A binder at this site on ubiquitin conjugation factor E4 A faced a problem of mixed chemistry. The surface was made mostly of loops, in which acidic side chains and backbone groups lay near nonpolar proline, isoleucine and phenylalanine residues. Covering nonpolar groups is generally favorable, but polar groups that lose their water need new hydrogen-bond partners.

Target sequence: MTNIKHNRSTYFFVINTVKIKTHIIAVQQKENDAVYDDAPDEYLDPITSTLMVDPVMLPSSRQIIDRSTIARHLLSDQTDPFNRNPLRMQDVIPQSELKQEIEQWKMSRHRQQS

Starting nanobody: QVQLQESGGGLVQPGGSLRLSCAASGDISSFLVLGWYRQSPGKQRELVATIPNSGSTLHVYSVKGRFTISRENAKNAWYLQMNSLKPEDTGVYYCHAYRNSYHRSWGQGTQVTVSS

Computed backbone of the complex, before any changes:
Amino acid sequence: MTNIKHNRSTYFFVINTVKIKTHIIAVQQKENDAVYDDAPDEYLDPITSTLMVDPVMLPSSRQIIDRSTIARHLLSDQTDPFNRNPLRMQDVIPQSELKQEIEQWKMSRHRQQS
Amino acid sequence: QVQLQESGGGLVQPGGSLRLSCAASGDISSFLVLGWYRQSPGKQRELVATIPNSGSTLHVYSVKGRFTISRENAKNAWYLQMNSLKPEDTGVYYCHAYRNSYHRSWGQGTQVTVSS
């Protein structure tokens, strides 16, 4: 019965880690929503209309969406939300240049407001 | 430049129903996503529901089972049927059309008030 004790400890650790990560993501999302009502439209997620943190392109529809938004959608429906074509999370294309643009815009806005 | 106008808002008692309509000044079949958003007093505008041009609708958890988004391309309009309304649903409701990052349209908003 030794495996049961080890499995319960590992299970407990994994569950607590997921809870901590979920809390951190929720706090970051709230701060983004509260600060950036003047963001350019091209930096906004097409579904939530909030500032993207980690923009990705969907290969079939070629729409840019936040990673968190498409990840949530794929939990329920393994399709591109814009055209119903099949979609897997591993097929999204990170938009590193856009991510850097958004971060630079955030930084320049803070400096000009001070 | 597509212009959007909401209608169907008003004052309703808890448990009541309203149907919001969004009328567009032009063809809506080319937009990838049509949506409804709301803004409660003192809060940021939040998503309520979306309907893509060819995909599955999305409703946020707080309205799932109570609200239904639908569209009529022939009339250049889409709708939000709101049933079992709660005081927490009070706010200004906006329709929204998304074609791409540079082409989004918002309506002017319609007030929904749910109070006894």
């Amino acid at each position: 019965m030794t495996n049961i004790k080890h499995n319960r400890s590992t299970y407990f650790f994994v569950i607590n880690t997921v809870k901590i990560k979920t809390h951190i993501i929720a706090v970051q999302q709230k701060e983004n929503d509260a600060v950036y009502d003047d963001a350019p439209d091209e930096y906004l997620d097409p579904i939530t209309s909030t500032l993207m943190v980690d923009p990705v392109m969907l290969p079939s529809s070629r729409q840019i969406i936040d990673r968190s938004t498409i990840a949530r959608h794929l939990l329920s429906d393994q399709t591109d939300p814009f055209n119903r074509n099949p979609l897997r999370m591993q097929d999204v294309i990170p938009q590193s240049e856009l991510k850097q643009e958004i971060e630079q815009w955030k930084m320049s806005r803070h400096r000009q407001q001070s | 430049q597509v212009q959007l106008q909401e209608s169907g808002g008003g004052l309703v008692q808890p448990g009541g129903s309203l149907r919001l309509s969004c009328a567009a000044s032009g063809d809506i079949s080319s937009f990838l996503v049509l949506g409804w958003y709301r803004q409660s007093p003192g809060k940021q505008r939040e998503l309520v529901a979306t309907i893509p041009n060819s995909g599955s609708t999305l409703h946020v958890y707080s309205v799932k089972g109570r609200f239904t988004i639908s569209r009529e391309n022939a009339k250049n309009a889409w709708y939000l049927q709101m049933n079992s309304l709660k005081p927490e649903d009070t706010g200004v409701y906006y329709c929204h059309a998304y074609r791409n990052s540079y082409h989004r349209s918002w309506g002017q908003g319609t007030q929904v008030t749910v109070s006894s």

All structures were predicted, and every statement about binding rests on a computed assessment of the interface, not on measurement. Residues are numbered sequentially along each chain, without an antibody numbering scheme.

In the starting model, the binder's CDR1 residues Leu32 and Val33 lay against target Phe82, and its framework Tyr37 hydrogen-bonded to the backbone of target Ile47. CDR3 met target Asp41, Glu42, Leu44, Pro46 and Gln63. This design served as the first lead.

## Variant 1: Y98N and R104Y

Together, the CDR3 mutations Y98N and R104Y were predicted to weaken binding. The binder's Tyr98 had covered target Pro46 and hydrogen-bonded to Gln63, while its Arg104 had donated hydrogen bonds to the backbone of target Asp41 and Leu44. The variant could not be placed reliably, and neither mutation could be blamed alone.

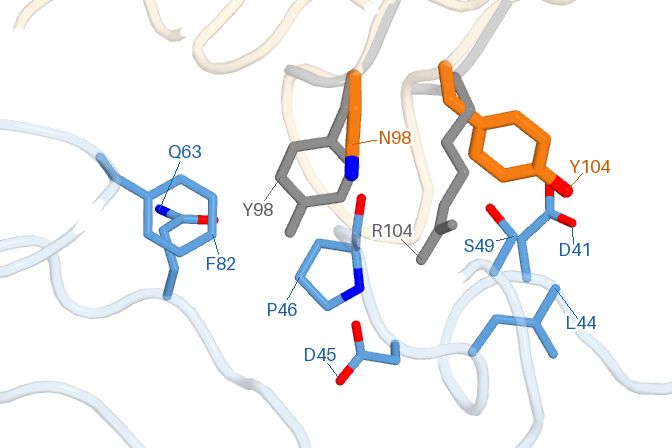
Y98N and R104Y laid onto the earlier pose near target Asp41, Leu44, Pro46 and Gln63, with old side chains gray, new ones orange and target residues blue. Dashes in these pictures mark polar contacts in a single prediction; only those that persist from model to model count as bonds in the text.

## Variant 2: Y98H

Y98H by itself also weakened predicted binding. Histidine is smaller and more polar than tyrosine, so it may have covered target Pro46 less well or fallen short of Gln63. The model offered no dependable pose in which to check this.

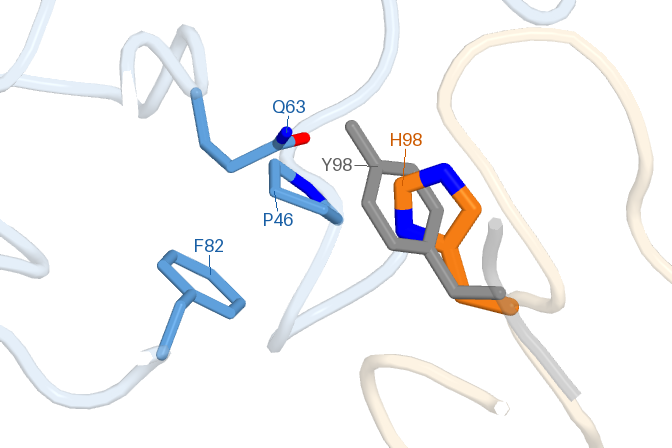
Y98H beside target Pro46, Gln63 and Phe82.

## Variant 3: R104W

Weaker binding was predicted for R104W, again with an uncertain pose. Tryptophan lacks arginine's positive charge and fan of hydrogen-bond donors, which probably suited the backbone carbonyls of target Asp41 and Leu44. The starting design remained the current lead.

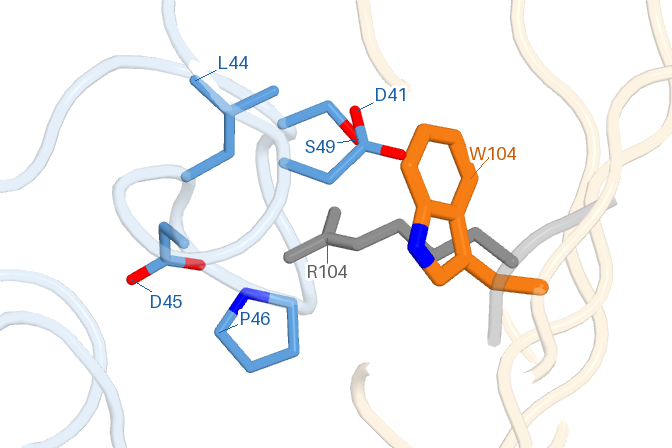
R104W laid onto the earlier pose near target Asp41, Leu44 and Asp45.

## Variant 4: P52F

The CDR2 mutation P52F was predicted to strengthen binding greatly. Proline had only grazed target Pro81, whereas phenylalanine lay against Ile47, Pro81 and Phe82, apparently filling a nonpolar space among them.

The pose shifted, and the binder's Ser54 gained a hydrogen bond to the backbone of target Pro81. Its Tyr98 lost the bond to target Gln63, and its Arg104 lost the one to target Asp41, but the new packing seemed to outweigh these costs. This variant became the current lead.

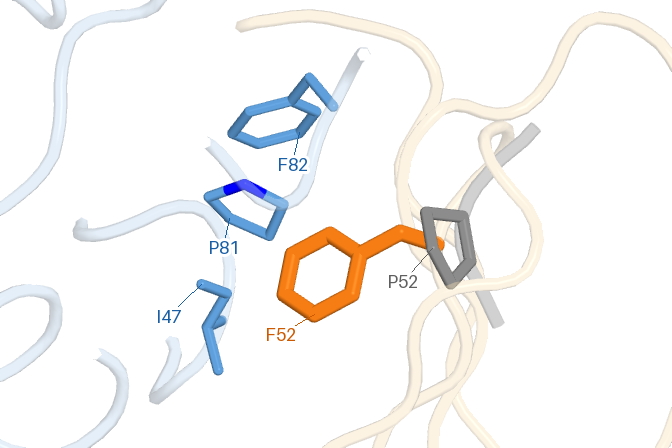
P52F among target Ile47, Pro81 and Phe82.

## Variant 5: L32H

In CDR1, L32H sharply weakened predicted binding. Like leucine, histidine touched target Phe82, and it also reached Gln63. However, the binder's Ser54 lost contact with that same phenylalanine, and its Arg104 lost a hydrogen bond to target Ser49. A polar ring was probably a poorer neighbor for Phe82 than leucine had been.

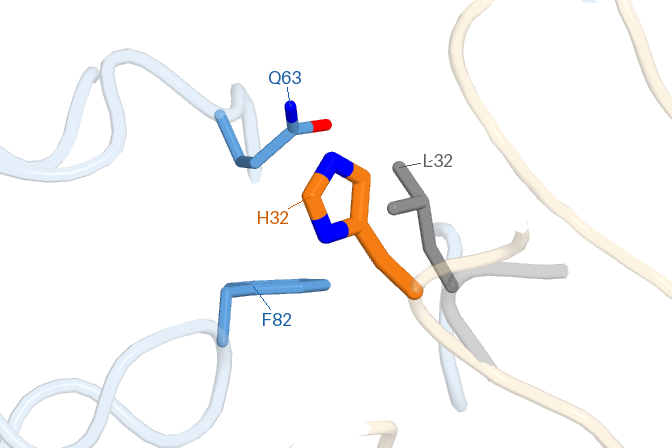
L32H beside target Gln63 and Phe82.

## Variant 6: Y98T and R104M

Combining Y98T with R104M was predicted to weaken binding severely and left no trustworthy pose. Threonine removed the ring that had covered target Pro46, and methionine could not reproduce arginine's hydrogen bonds to target Ser49 and the Leu44 backbone. Either loss could have contributed.

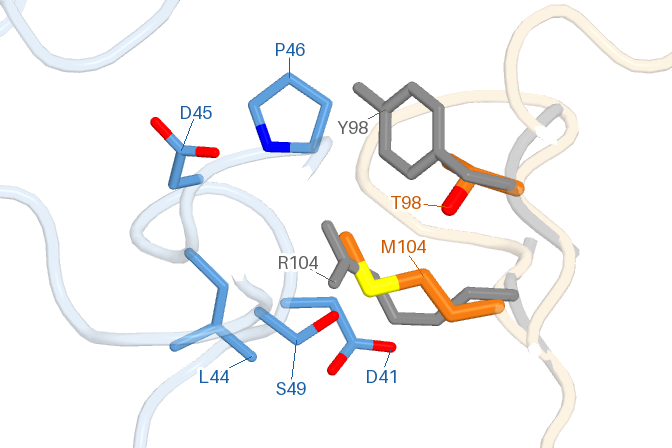
Y98T and R104M laid onto the earlier pose near target Leu44, Pro46 and Ser49.

## Variant 7: S56Y

Predicted binding weakened with S56Y in CDR2. Tyrosine kept serine's contact with target Pro81 and added hydrogen bonds to His73 and Asp77. Meanwhile, the binder's Val33 lost contact with target Ile47, and its Leu58 with target His73. The new bonds may not have repaid the cost of removing water from polar groups, although the contacts did not settle the cause.

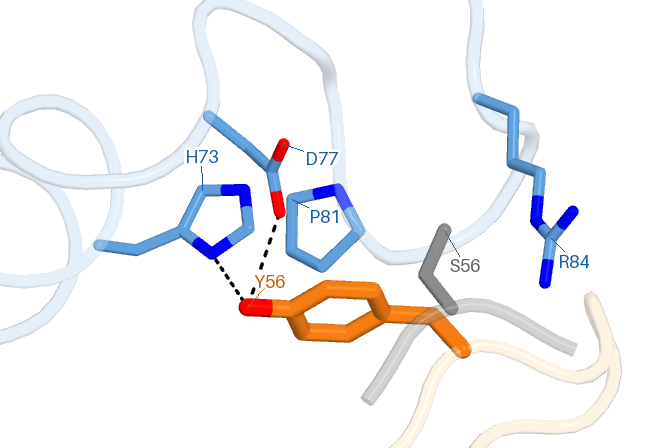
S56Y near target His73, Asp77 and Pro81.

## Variant 8: N53H

N53H, also in CDR2, was predicted to weaken binding substantially. Asparagine had made only glancing contact with target Phe82, and histidine made no consistent target contact. So small a difference did not explain the result, though asparagine may have helped shape the loop.

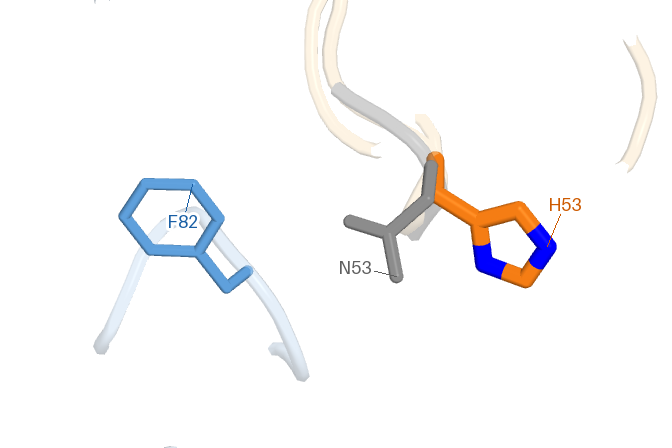
N53H near target Phe82.

## Variant 9: S54L

The neighboring mutation S54L gave weaker predicted binding. Serine had touched target Phe82 and hydrogen-bonded to the Pro81 backbone. Leucine lost both interactions and rested against target Asn83 and Arg84, keeping the bond from its own backbone to Arg84. A small hydroxyl-bearing side chain appeared to fit these polar surroundings better.

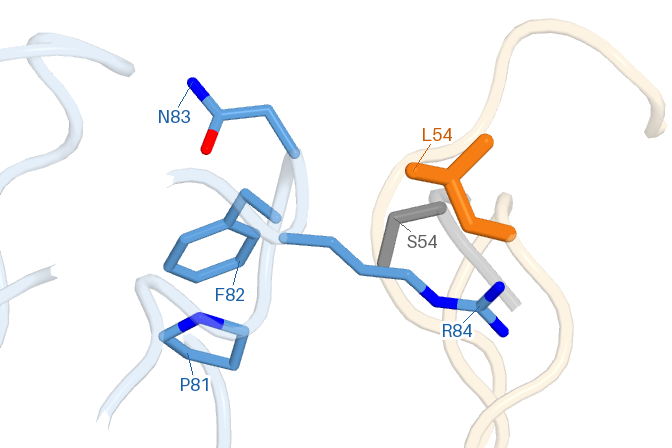
S54L beside target Pro81, Phe82, Asn83 and Arg84.

## Variant 10: S101Y and Y102F

The CDR3 pair S101Y and Y102F was predicted to weaken binding markedly. Before and after, binder position 101 lay against target Glu42 and position 102 only brushed it. Neither new ring offered that acid a complementary charge, but the contacts did not account for the decline or separate the mutations.

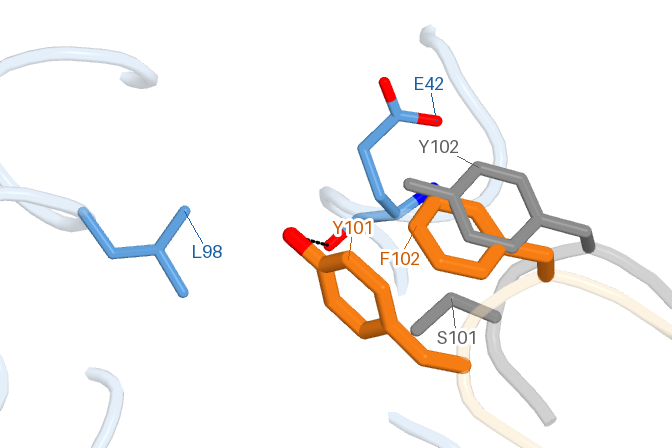
S101Y and Y102F near target Glu42 and Leu98.

## Variant 11: S101R

S101R was predicted to strengthen binding. Serine had simply touched target Glu42. Arginine hydrogen-bonded to the Glu42 backbone through both its side chain and its main chain, and extended to target Ile64 and Leu98. The binder's Arg104 also regained its bond to the target Asp41 backbone.

Length and positive charge probably both helped along this acidic stretch. The variant, carrying P52F and S101R, became the current lead.

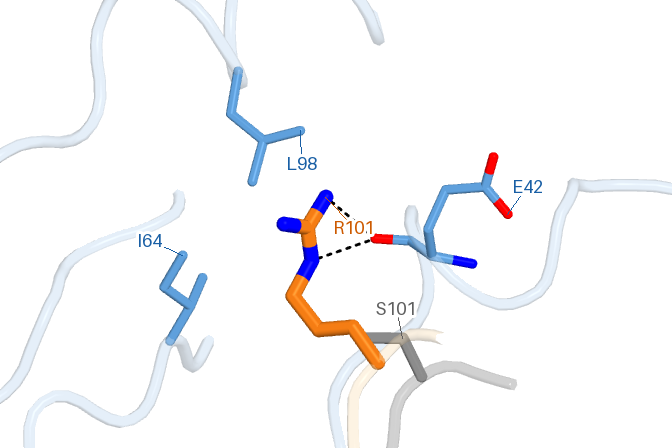
S101R beside target Glu42, Ile64 and Leu98.

## Variant 12: Y98R

Another CDR3 arginine, introduced by Y98R, weakened predicted binding. It retained tyrosine's contact with target Pro46 and hydrogen-bonded to the Asp41 and Leu44 backbone. But the pose shifted, the binder's Arg104 lost its bonds to those very residues, and its Arg101 lost the main-chain bond to target Glu42. The newcomer seemed to compete for acceptors that were already satisfied.

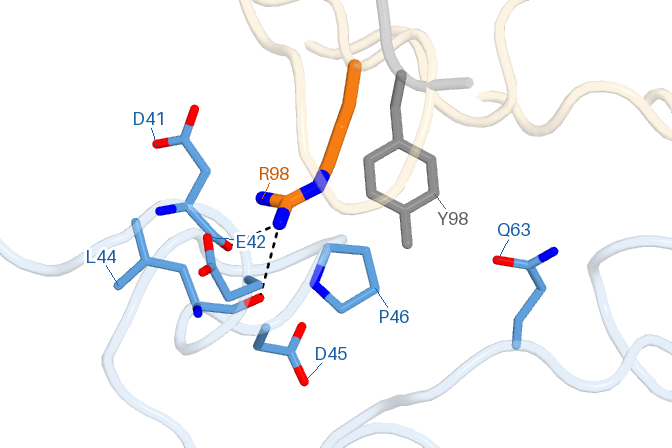
Y98R near target Asp41, Glu42, Leu44 and Pro46.

## Variant 13: N53F and R104M

Much weaker binding was predicted for N53F with R104M. Phenylalanine lost asparagine's faint contact with target Phe82. Methionine still touched target Asp41 but gave up arginine's hydrogen bonds to Ser49 and to the Asp41 and Leu44 backbone. That was the more visible loss, though both mutations may have mattered.

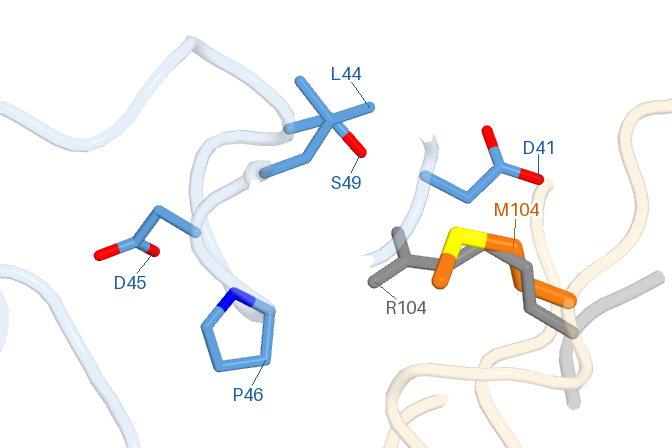
R104M near target Asp41, Leu44 and Ser49.

## Variant 14: F52M and R104Q

F52M and R104Q together were predicted to weaken binding considerably. Methionine kept phenylalanine's contacts with target Ile47 and Phe82 but missed Pro81. Glutamine, shorter than arginine and uncharged, touched target Asp41 without preserving any of arginine's hydrogen bonds. Polarity alone thus seemed insufficient at binder position 104, although its effect was not isolated.

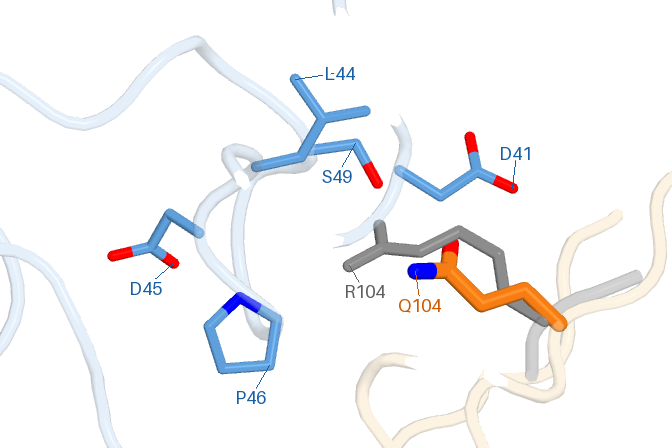
R104Q near target Asp41, Leu44 and Ser49.

## Variant 15: N53W

With N53W, predicted binding weakened. Tryptophan, like asparagine, only skimmed target Phe82, and the binder's Leu32 lost its contact with that residue. As with the other rings tried at this position, added bulk brought no useful packing.

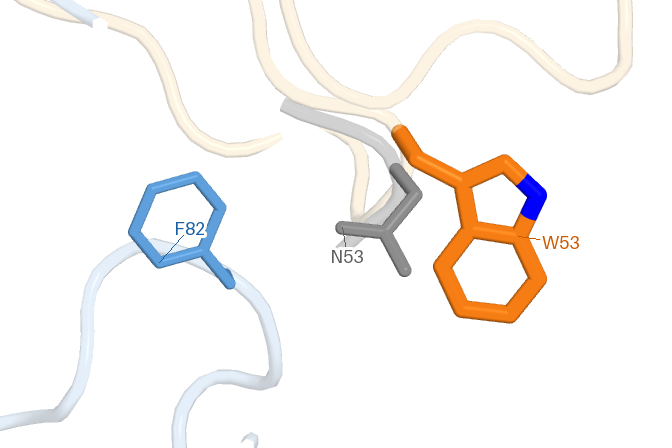
N53W near target Phe82.

## Variant 16: L58M and R99E

L58M in CDR2 and R99E in CDR3 were jointly predicted to strengthen binding. Leucine had made no persistent target contact in the current lead, whereas the longer, flexible methionine reached target Ile47. Binder position 99 had no lasting target contact with either side chain. The added nonpolar packing was a plausible cause, but an indirect effect of the charge reversal could not be excluded. Both mutations were carried into the new lead.

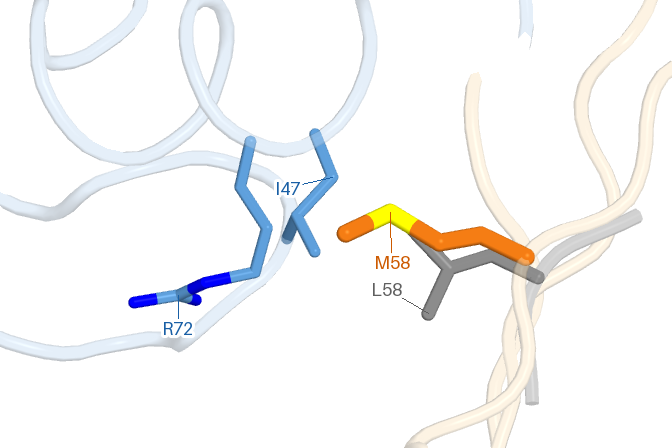
L58M near target Ile47 and Arg72.

## Variant 17: Y98D

Y98D was predicted to weaken binding greatly. Aspartate scarcely reached target Pro46, which tyrosine had covered, and the binder's Arg101 lost its packing against target Glu42. New contacts elsewhere did not compensate. A short, negative side chain probably suited neither the nonpolar proline nor the acidic residues nearby.

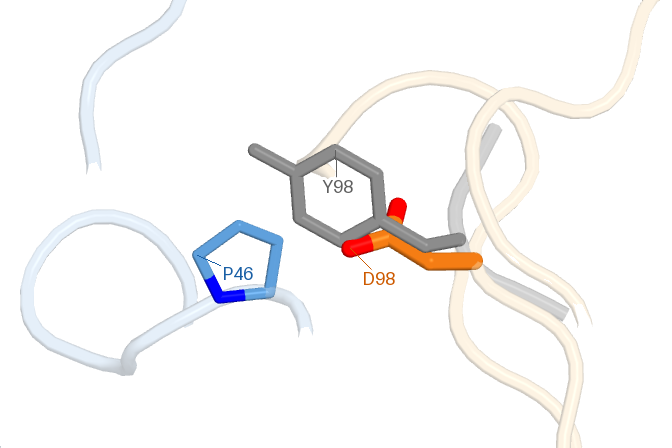
Y98D beside target Pro46.

## Variant 18: F52M and R101M

Pairing F52M with R101M weakened predicted binding. At binder position 52, methionine retained phenylalanine's contacts with target Ile47, Pro81 and Phe82. At position 101, it stayed against target Glu42 with a main-chain hydrogen bond, but lost arginine's side-chain bond and its reach to Ile64 and Leu98. These losses pointed toward position 101 without excluding a cost at 52.

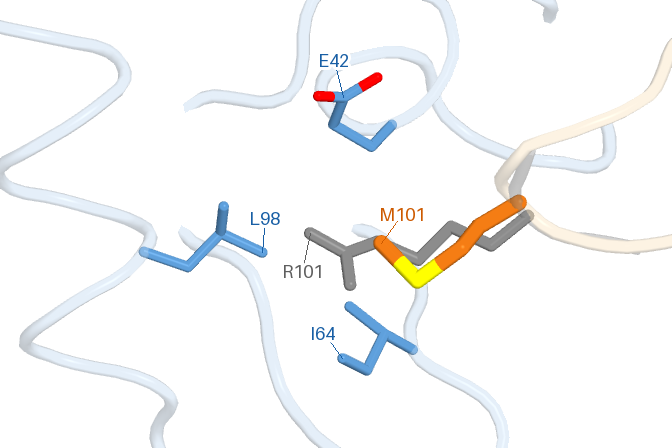
R101M near target Glu42, Ile64 and Leu98.

## What the target favors

The best design was variant 16, which carried P52F, L58M, R99E and S101R. Its interface was modelled with confidence, and it was predicted to bind much more strongly than the starting nanobody.

Final sequence: QVQLQESGGGLVQPGGSLRLSCAASGDISSFLVLGWYRQSPGKQRELVATIFNSGSTMHVYSVKGRFTISRENAKNAWYLQMNSLKPEDTGVYYCHAYENRYHRSWGQGTQVTVSS

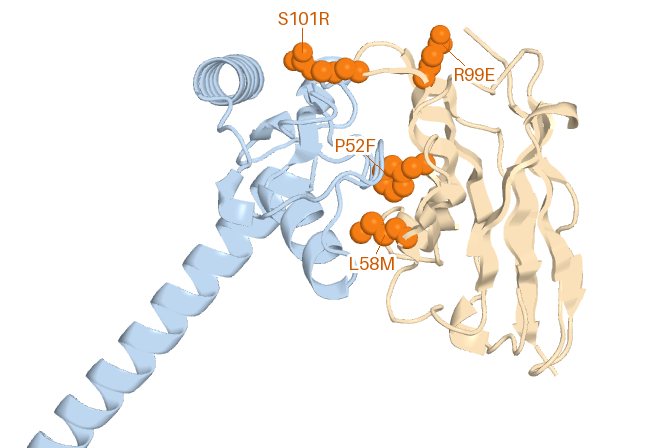
The final complex, with the target pale blue, the binder pale orange and side chains differing from the start shown as orange spheres.

The predictions favored nonpolar cover for target Ile47, Pro81 and Phe82, centered on the binder's Phe52 and flanked by its Leu32, Val33 and Met58. Beside this patch, they favored small polar residues. The binder's Asn53 and Ser54 bonded to the target backbone, and its Ser56 to target Arg84.

Along the acidic stretch, the models preferred arginine at binder positions 101 and 104, donating hydrogen bonds to the backbone of target Glu42 and of Asp41, Leu44 and Asp45, respectively. Tyrosine was favored at binder position 98 to cover target Pro46, while framework Tyr37 and Trp106 met target Ser49.

The predictions argued against histidine at binder position 32, bulkier side chains at 53, 54 or 56, removal of either interface arginine, and a smaller or charged residue at 98.